# Substitutions at a nanobody interface with TsaE

A helical leucine set among acidic residues marks this site on TsaE, a tRNA threonylcarbamoyladenosine biosynthesis protein from Bacteria candidate phyla. All structures and binding outcomes here come from computation, and none has been tested experimentally.

Target sequence: MIPDFTMKRKTKNARETKALAKQILKNHPKHKIWLLYGDLGAGKTTFVKGLGRALGLRESQIKSPTFTFVVEFEPLIHYDLYRLDALDDLTLELLNEHLATGKRVVIEWPEKIERHLTLPHLKIRFSHEGGDQRSIEIS

Starting nanobody: QVQLVESGGGLVQAGGSLRLSCAASGSIDNFLIIGWYRQAPGKQRELVAAIINRRKIFYADSVKGRFTLSRDNAKNTVYLQMNSLKPEDTAVYYCNVLIGGRYWGQGTQVTVSS

Predicted structure:
Amino acid sequence: MIPDFTMKRKTKNARETKALAKQILKNHPKHKIWLLYGDLGAGKTTFVKGLGRALGLRESQIKSPTFTFVVEFEPLIHYDLYRLDALDDLTLELLNEHLATGKRVVIEWPEKIERHLTLPHLKIRFSHEGGDQRSIEIS
Amino acid sequence: QVQLVESGGGLVQAGGSLRLSCAASGSIDNFLIIGWYRQAPGKQRELVAAIINRRKIFYADSVKGRFTLSRDNAKNTVYLQMNSLKPEDTAVYYCNVLIGGRYWGQGTQVTVSS
């Protein structure tokens, strides 16, 4: 049985939030699917910039794909499901095809697809802690 | 930037056939989704057929067995072969590609008379 315990971290600023993404990548190299939970402005996209940089992308390439809901880079597929009011068959089919590639997939706002996801994944939850501080739980 | 130009629409009798073409102005080799949608007057735009992640072809139930989606990569062109057309297939047909951005053609009218 996998424990329910989370690793919890606090970050003081965007630089530390980006650095945490690199640390998690190093410590969990086989978890290819990362689900990012939290409110607007809680640090999810900043975290993805850190992840992308650790994978060899420039940070300027990385912005949340809110209007297209997905963007594919060579080392990383980035979903943002914020604007998706209901899961449709085409989005689910594309997600399934991406998961079958074995490429790394990071998903912002994953609530609507979580119950369709049977592969191993990390859950990463972001909360505001005042100012630029964030609380980040990994499970 | 990708521009899409549809052609091949027109008026056809029920039971007839048409082939729609969607030509892209630039390479679409790395598309995530490319396909055809249609919109009849007073109805919402609906998916007809799509190639997903350069591999899987999806068809709406209403067109399975009658429509065939194919592509010619050398010409940057996607085709929709429409056989056994019914009056219910009457619509404006739109080509769409998702490739770093989402791009639509301006549409081609298909009218199926009884």

Numbering runs sequentially along each chain, not by an antibody scheme. That leucine, target Leu90, shares a helical face with Glu93, Leu94 and Glu97, near the strand residues Val70 and Glu72. The nanobody initially meets the two leucines with aliphatic side chains and the glutamates with basic ones. Each step modifies the baseline, the best design so far, and is compared with it.

## 1. Asn53Leu and Phe58Arg

With Asn53Leu and Phe58Arg, predicted binding is improved, and both enter the baseline. In CDR2, Leu53 keeps asparagine's contacts with target Leu94 and Glu97 and adds His98. Arg58 replaces an unengaged phenylalanine and forms salt bridges with target Asp89 and Glu93. Either added packing or charge pairing could account for the gain.

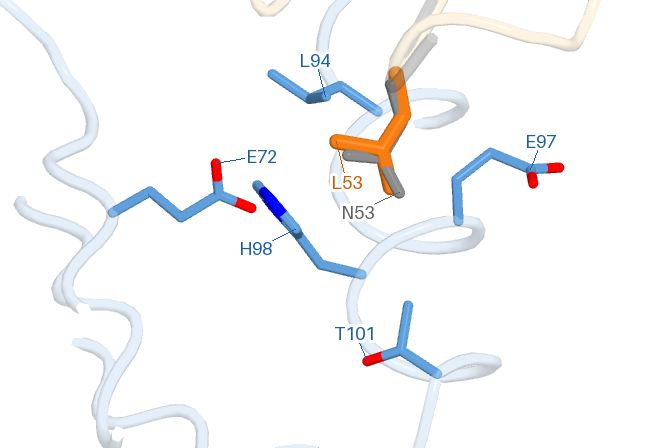
Asn53Leu is shown near target Leu94, Glu97 and His98, with the old side chain gray, the new one orange and target residues blue. These views use one predicted model apiece and draw its polar contacts as dashes; only those that persist from model to model count as bonds in the text.

## 2. Ile52Thr

Ile52Thr is strongly disfavored by the calculation and is dropped. Ile52 in CDR2 rests against target Leu90, Glu93 and Leu94, whereas the variant has no reliable pose. A smaller, polar side chain probably covers these leucines poorly.

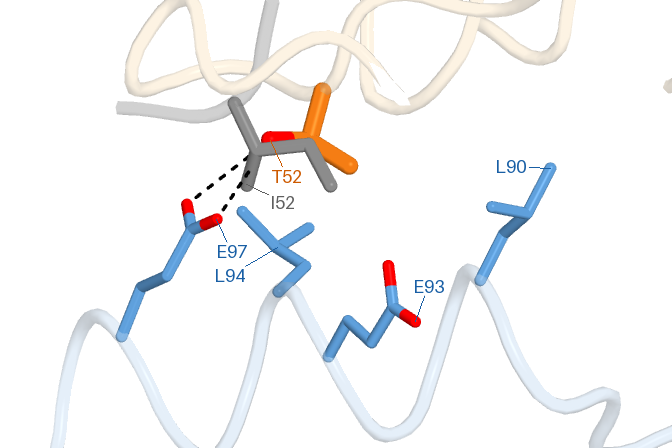
Ile52Thr is shown with target Leu90, Glu93, Leu94 and Glu97.

## 3. Leu32Ser

Computed binding falls sharply with Leu32Ser, so leucine stays. This CDR1 position trades packing against target Glu72 and Leu94 for a hydrogen bond to Glu72, and binder Arg54 loses its salt bridge to that glutamate. The new bond apparently cannot repay these losses.

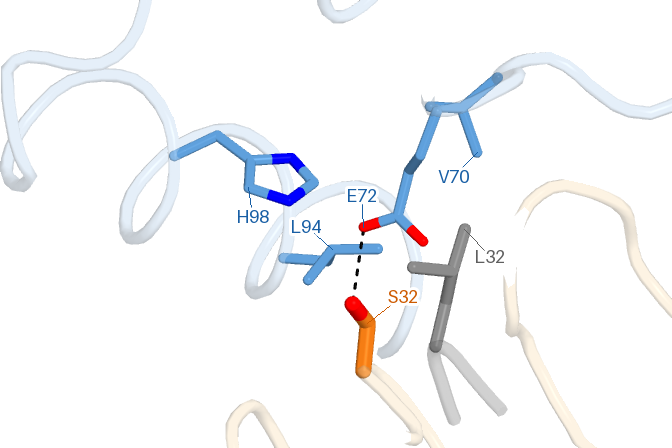
Leu32Ser is shown with target Val70, Glu72 and Leu94.

## 4. Leu53Arg and Arg58Phe

Together, Leu53Arg and Arg58Phe greatly reduce predicted binding and are discarded. No dependable pose emerges. The pair removes both the leucine lying on target Leu94, Glu97 and His98 and the arginine paired with Asp89 and Glu93, so their costs cannot be separated.

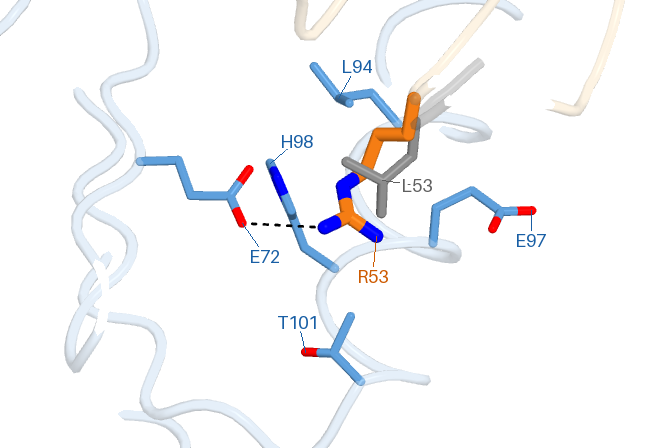
Leu53Arg is shown with target Leu94, Glu97 and His98.

## 5. Leu32Ile and Arg55Phe

The calculation strongly disfavors Leu32Ile with Arg55Phe, and neither is kept. Ile32 retains target Leu94 but loses Glu72, perhaps because it branches closer to the backbone. In CDR2, Arg55 only grazes target Glu97, and Phe55 finds no lasting partner.

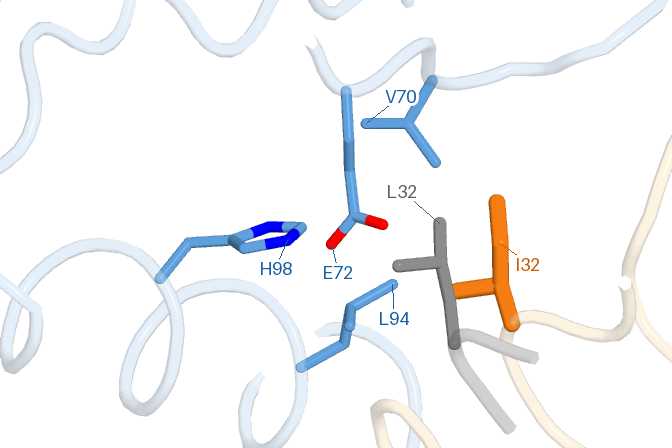
Leu32Ile is shown with target Val70, Glu72 and Leu94.

## 6. Ile33Ala and Asn96Gln

Ile33Ala and Asn96Gln raise computed binding substantially and join the baseline. In CDR1, Ala33 gives up target Leu94 but keeps Leu90, which the longer Gln96 in CDR3 now also reaches. Framework Tyr37 gains hydrogen bonds to target Asp88 and the Leu90 backbone, and framework Leu47 meets Asp89.

Salt bridges from binder Arg54 to target Glu72 and from binder Lys56 to target Glu93 disappear. Closer seating around Leu90 may outweigh them.

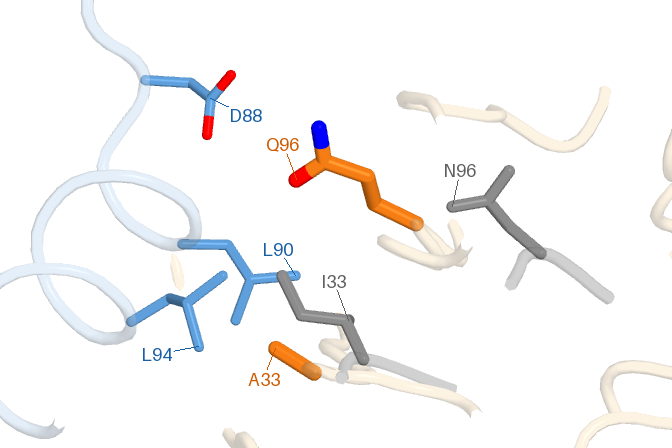
Ile33Ala and Asn96Gln are shown with target Asp88, Leu90 and Leu94.

## 7. Ala33Lys and Gly101Ala

Predicted binding is much reduced by Ala33Lys and Gly101Ala, and the baseline stands. Ala33 contacts target Leu90, and Gly101 in CDR3 skims Thr68 and Phe69, but the variant cannot be placed with confidence. A long, charged lysine beside Leu90 is a plausible cause, though it is not isolated.

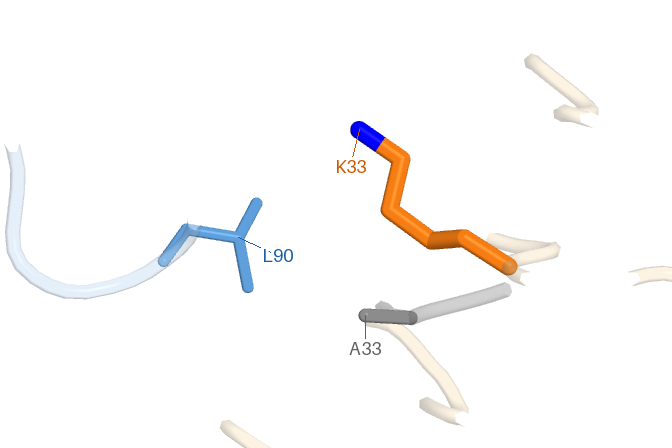
Ala33Lys is shown with target Leu90.

## 8. Leu32Val and Ile52Val

Computed binding goes down with Leu32Val and Ile52Val, which are set aside. Val52 preserves isoleucine's contacts with target Glu93, Leu94 and Glu97, while Val32 keeps Leu94 but misses Glu72. Shorter reach at position 32 may matter, although both side chains shrink.

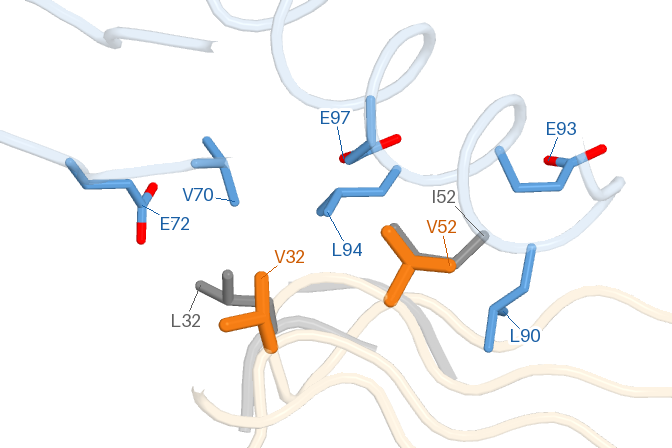
Ile52Val and Leu32Val are shown with target Glu72, Glu93, Leu94 and Glu97.

## 9. Leu32Thr and Arg102Tyr

Leu32Thr with Arg102Tyr is heavily disfavored by the calculation and goes no further. Thr32 loses target Glu72. In CDR3, Tyr102 keeps target Leu84 and hydrogen-bonds to Thr91 and the Asp88 backbone, but lacks arginine's Asp88 salt bridge and Phe69 contact. Binder Tyr37 also stops packing against target Leu90, and binder Leu98 leaves Leu90 and Leu94, suggesting a broadly loosened interface.

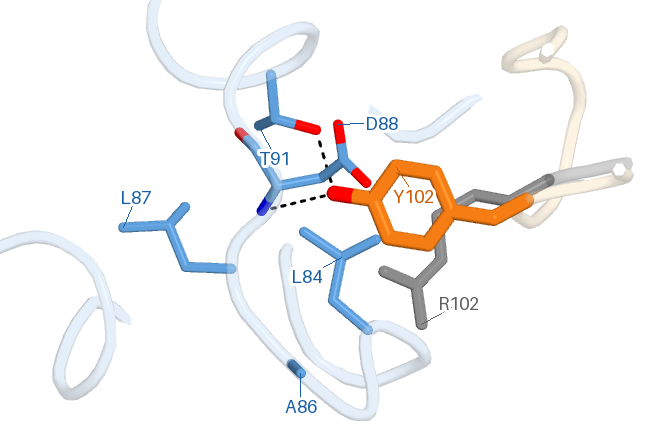
Arg102Tyr is shown with target Leu84, Asp88 and Thr91, the old binder laid onto the new pose.

## 10. Leu98Gln and Gly101Thr

Leu98Gln and Gly101Thr lower predicted binding steeply and are not retained. The variant yields no trustworthy pose. Leu98 in CDR3 covers target Leu90 and Leu94, a nonpolar surface that likely suits an amide poorly, while Thr101 adds bulk near target Thr68 and Phe69.

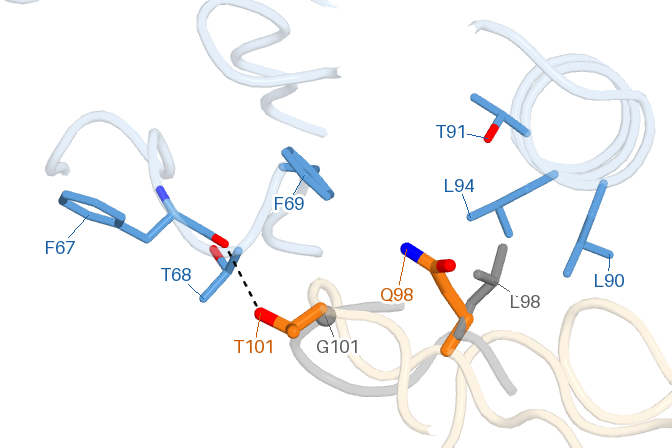
Leu98Gln and Gly101Thr are shown with target Thr68, Phe69, Leu90 and Leu94.

## 11. Ala50Ser and Gly101Thr

After Ala50Ser and Gly101Thr, predicted binding is essentially unchanged, as is the baseline. In CDR2, Ser50 exchanges a marginal contact with target Leu90 for a hydrogen bond to Glu93. Thr101 rests on target Thr68, and binder Gly100 forms backbone hydrogen bonds with target Phe69 and Val70. These additions bring no evident benefit, but the tolerance of Thr101 points to Gln98 as the likelier problem in step 10.

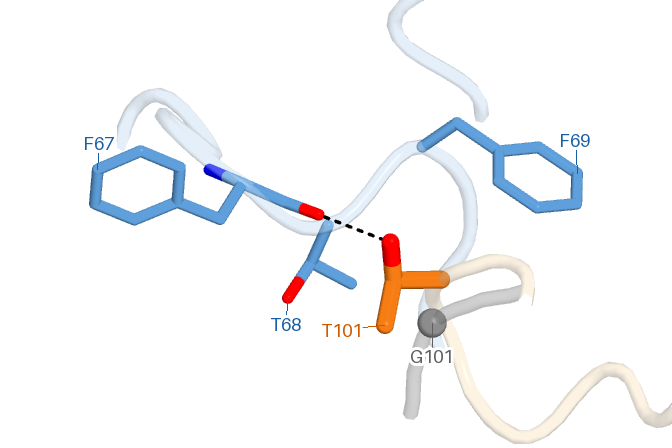
Gly101Thr is shown with target Phe67, Thr68 and Phe69.

## 12. Gln96Asn

Reverting with Gln96Asn sends computed binding far down, so glutamine remains. One methylene shorter, Asn96 hardly reaches target Leu90. Binder Tyr37 loses its hydrogen bond to the Leu90 backbone and binder Arg102 leaves target Phe69, although binder Ile52 regains Leu90. Glutamine's length thus appears important, at least alongside Ala33.

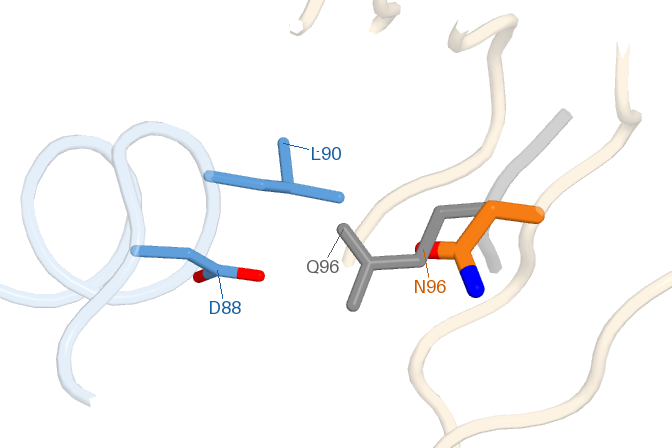
Gln96Asn is shown with target Asp88 and Leu90.

## 13. Ile34Met

Ile34Met leaves predicted binding about level and is not adopted. Both side chains at this CDR1 position only brush target Leu90, consistent with a minor interface role.

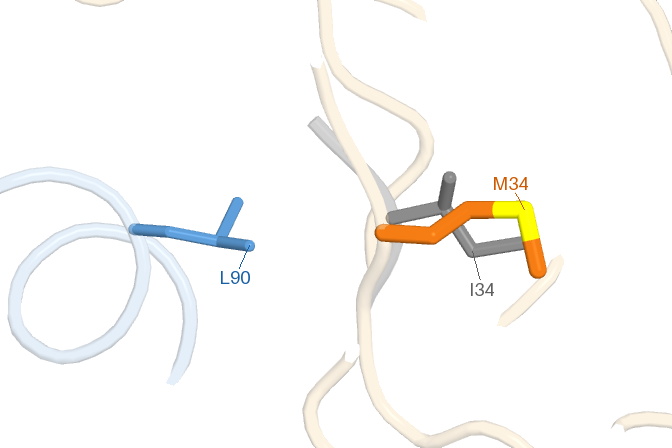
Ile34Met is shown with target Leu90.

## 14. Leu98Ile

Leu98Ile is favored by the calculation and becomes part of the baseline. Isoleucine keeps target Leu90 and Leu94 and adds Phe69 and Thr91. Binder Leu32 gains target Val70, and binder Gly100 pairs its backbone with target Phe69 and Val70. Since size is conserved, the different branching probably fits better between the target's helix and loop.

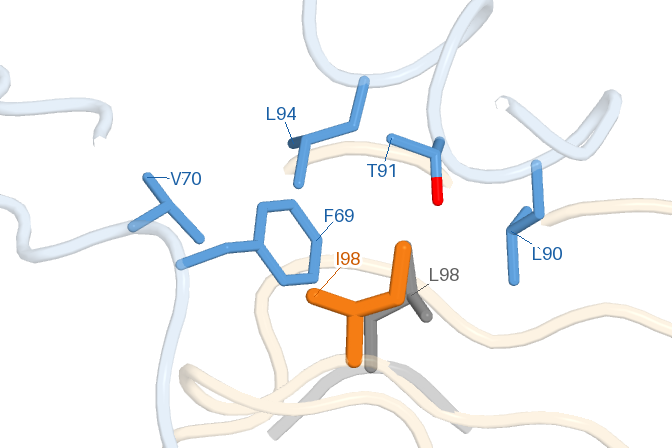
Leu98Ile is shown with target Phe69, Leu90, Thr91 and Leu94.

## 15. Ile34Val and Arg58Phe

Predicted binding is reduced with Ile34Val and Arg58Phe, and both are rejected. Position 34 stays marginal to target Leu90, while Phe58 cannot form arginine's salt bridge with target Glu93. The binder's Gly100 backbone bonds also vanish, as does the contact of its Leu32 with target Val70. Given step 13, the lost charge is the more likely cause.

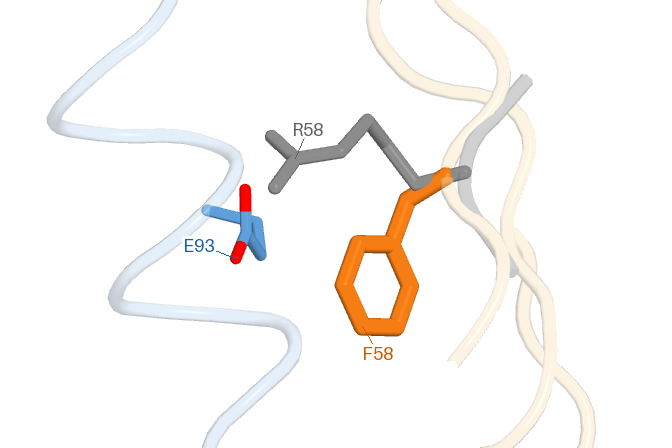
Arg58Phe is shown with target Glu93.

## 16. Ile98Thr and Gly101Leu

Ile98Thr and Gly101Leu cause a large drop in computed binding and are abandoned. Thr98 only grazes target Phe69 and Leu90 and loses Thr91 and Leu94, while Leu101 settles on Phe67. Binder Tyr37 also releases target Leu90. Restored salt bridges, from binder Lys56 and Arg58 to target Glu93 and Asp89 respectively, seem unable to offset the lost packing.

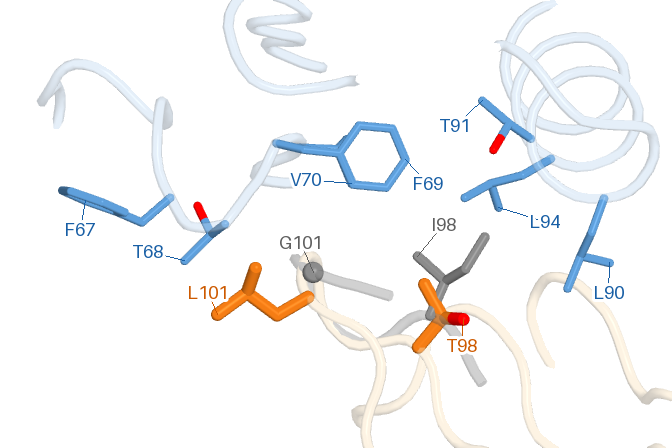
Ile98Thr and Gly101Leu are shown with target Phe67, Phe69, Leu90, Thr91 and Leu94.

## 17. Gly35Ile and Ile98Tyr

With Gly35Ile and Ile98Tyr, predicted binding is markedly reduced, and the baseline holds. Ile35 in CDR1 presses against target Leu90, which glycine scarcely meets, and Tyr98 keeps both leucines but loses target Phe69 and Thr91. Binder Ala33 loses Leu90, and binder Tyr37 its bond to that residue's backbone. The added bulk may displace these neighbors.

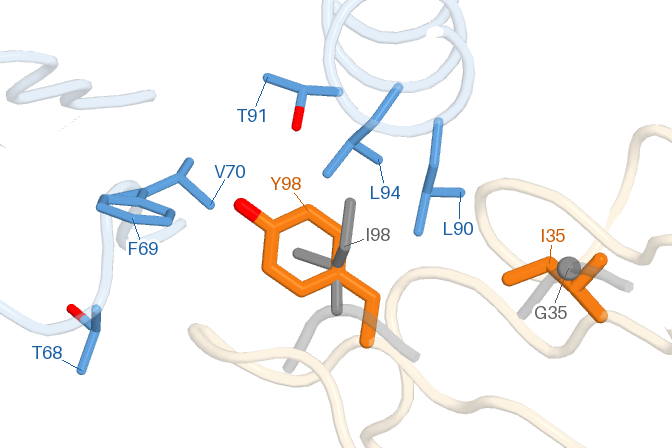
Ile98Tyr and Gly35Ile are shown with target Phe69, Leu90, Thr91 and Leu94.

## 18. Ile52Asn and Leu53Lys

Computed binding declines with Ile52Asn and Leu53Lys, so neither is carried forward. Asn52 hydrogen-bonds to target Glu97, and Lys53 forms a salt bridge with Glu72. Both leave target Leu94, however, and binder Lys56 loses its Glu97 salt bridge. Polar contacts again seem a poor exchange for covering leucine.

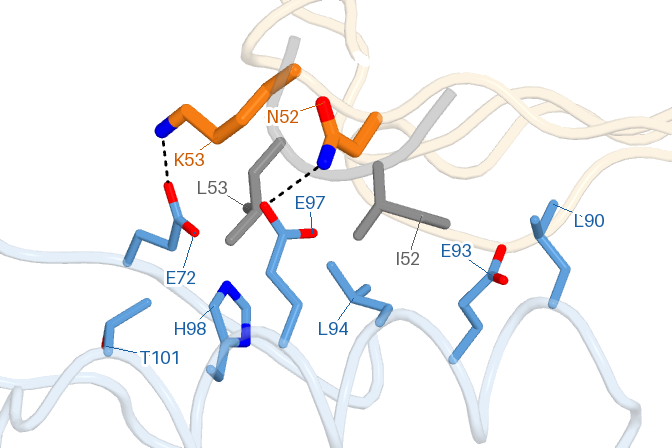
Leu53Lys and Ile52Asn are shown with target Glu72, Leu94, Glu97 and His98.

## The resulting design and what the predictions favor

The best design is that of step 14, carrying Ile33Ala, Asn53Leu, Phe58Arg, Asn96Gln and Leu98Ile. Its interface is confidently modelled, and its predicted binding is much improved over the start.

Final nanobody: QVQLVESGGGLVQAGGSLRLSCAASGSIDNFLAIGWYRQAPGKQRELVAAIILRRKIRYADSVKGRFTLSRDNAKNTVYLQMNSLKPEDTAVYYCQVIIGGRYWGQGTQVTVSS

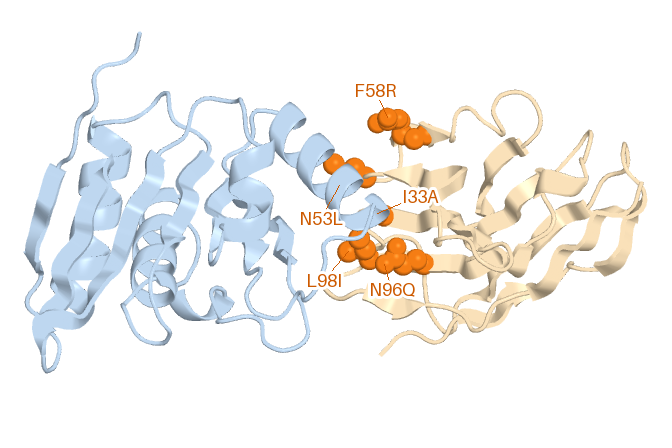
The final complex is shown with the target pale blue, the binder pale orange and side chains differing from the start as orange spheres.

The predictions favor close nonpolar coverage of target Leu90 and Leu94. Around Leu90, the binder does best with a small Ala33, the reach of Gln96, and framework Tyr37 and Leu47. Leu94 calls for aliphatic side chains: Leu32, Ile52, Leu53 and Ile98, the last also reaching target Phe69 and Thr91. Alongside, binder Gly100 pairs with the target backbone at Phe69 and Val70.

Basic residues suit the acidic rim, with binder Lys56, Arg58 and Arg102 meeting target Glu97, Glu93 and Asp88, respectively. The calculations argue against polar replacements at binder positions 32, 52, 53 and 98, shortening Gln96, replacing Leu32 even with similar side chains, and crowding target Leu90, though several of these inferences rest on paired substitutions. Extra hydrogen bonds or salt bridges are not favored when they come at the expense of packing on the two leucines.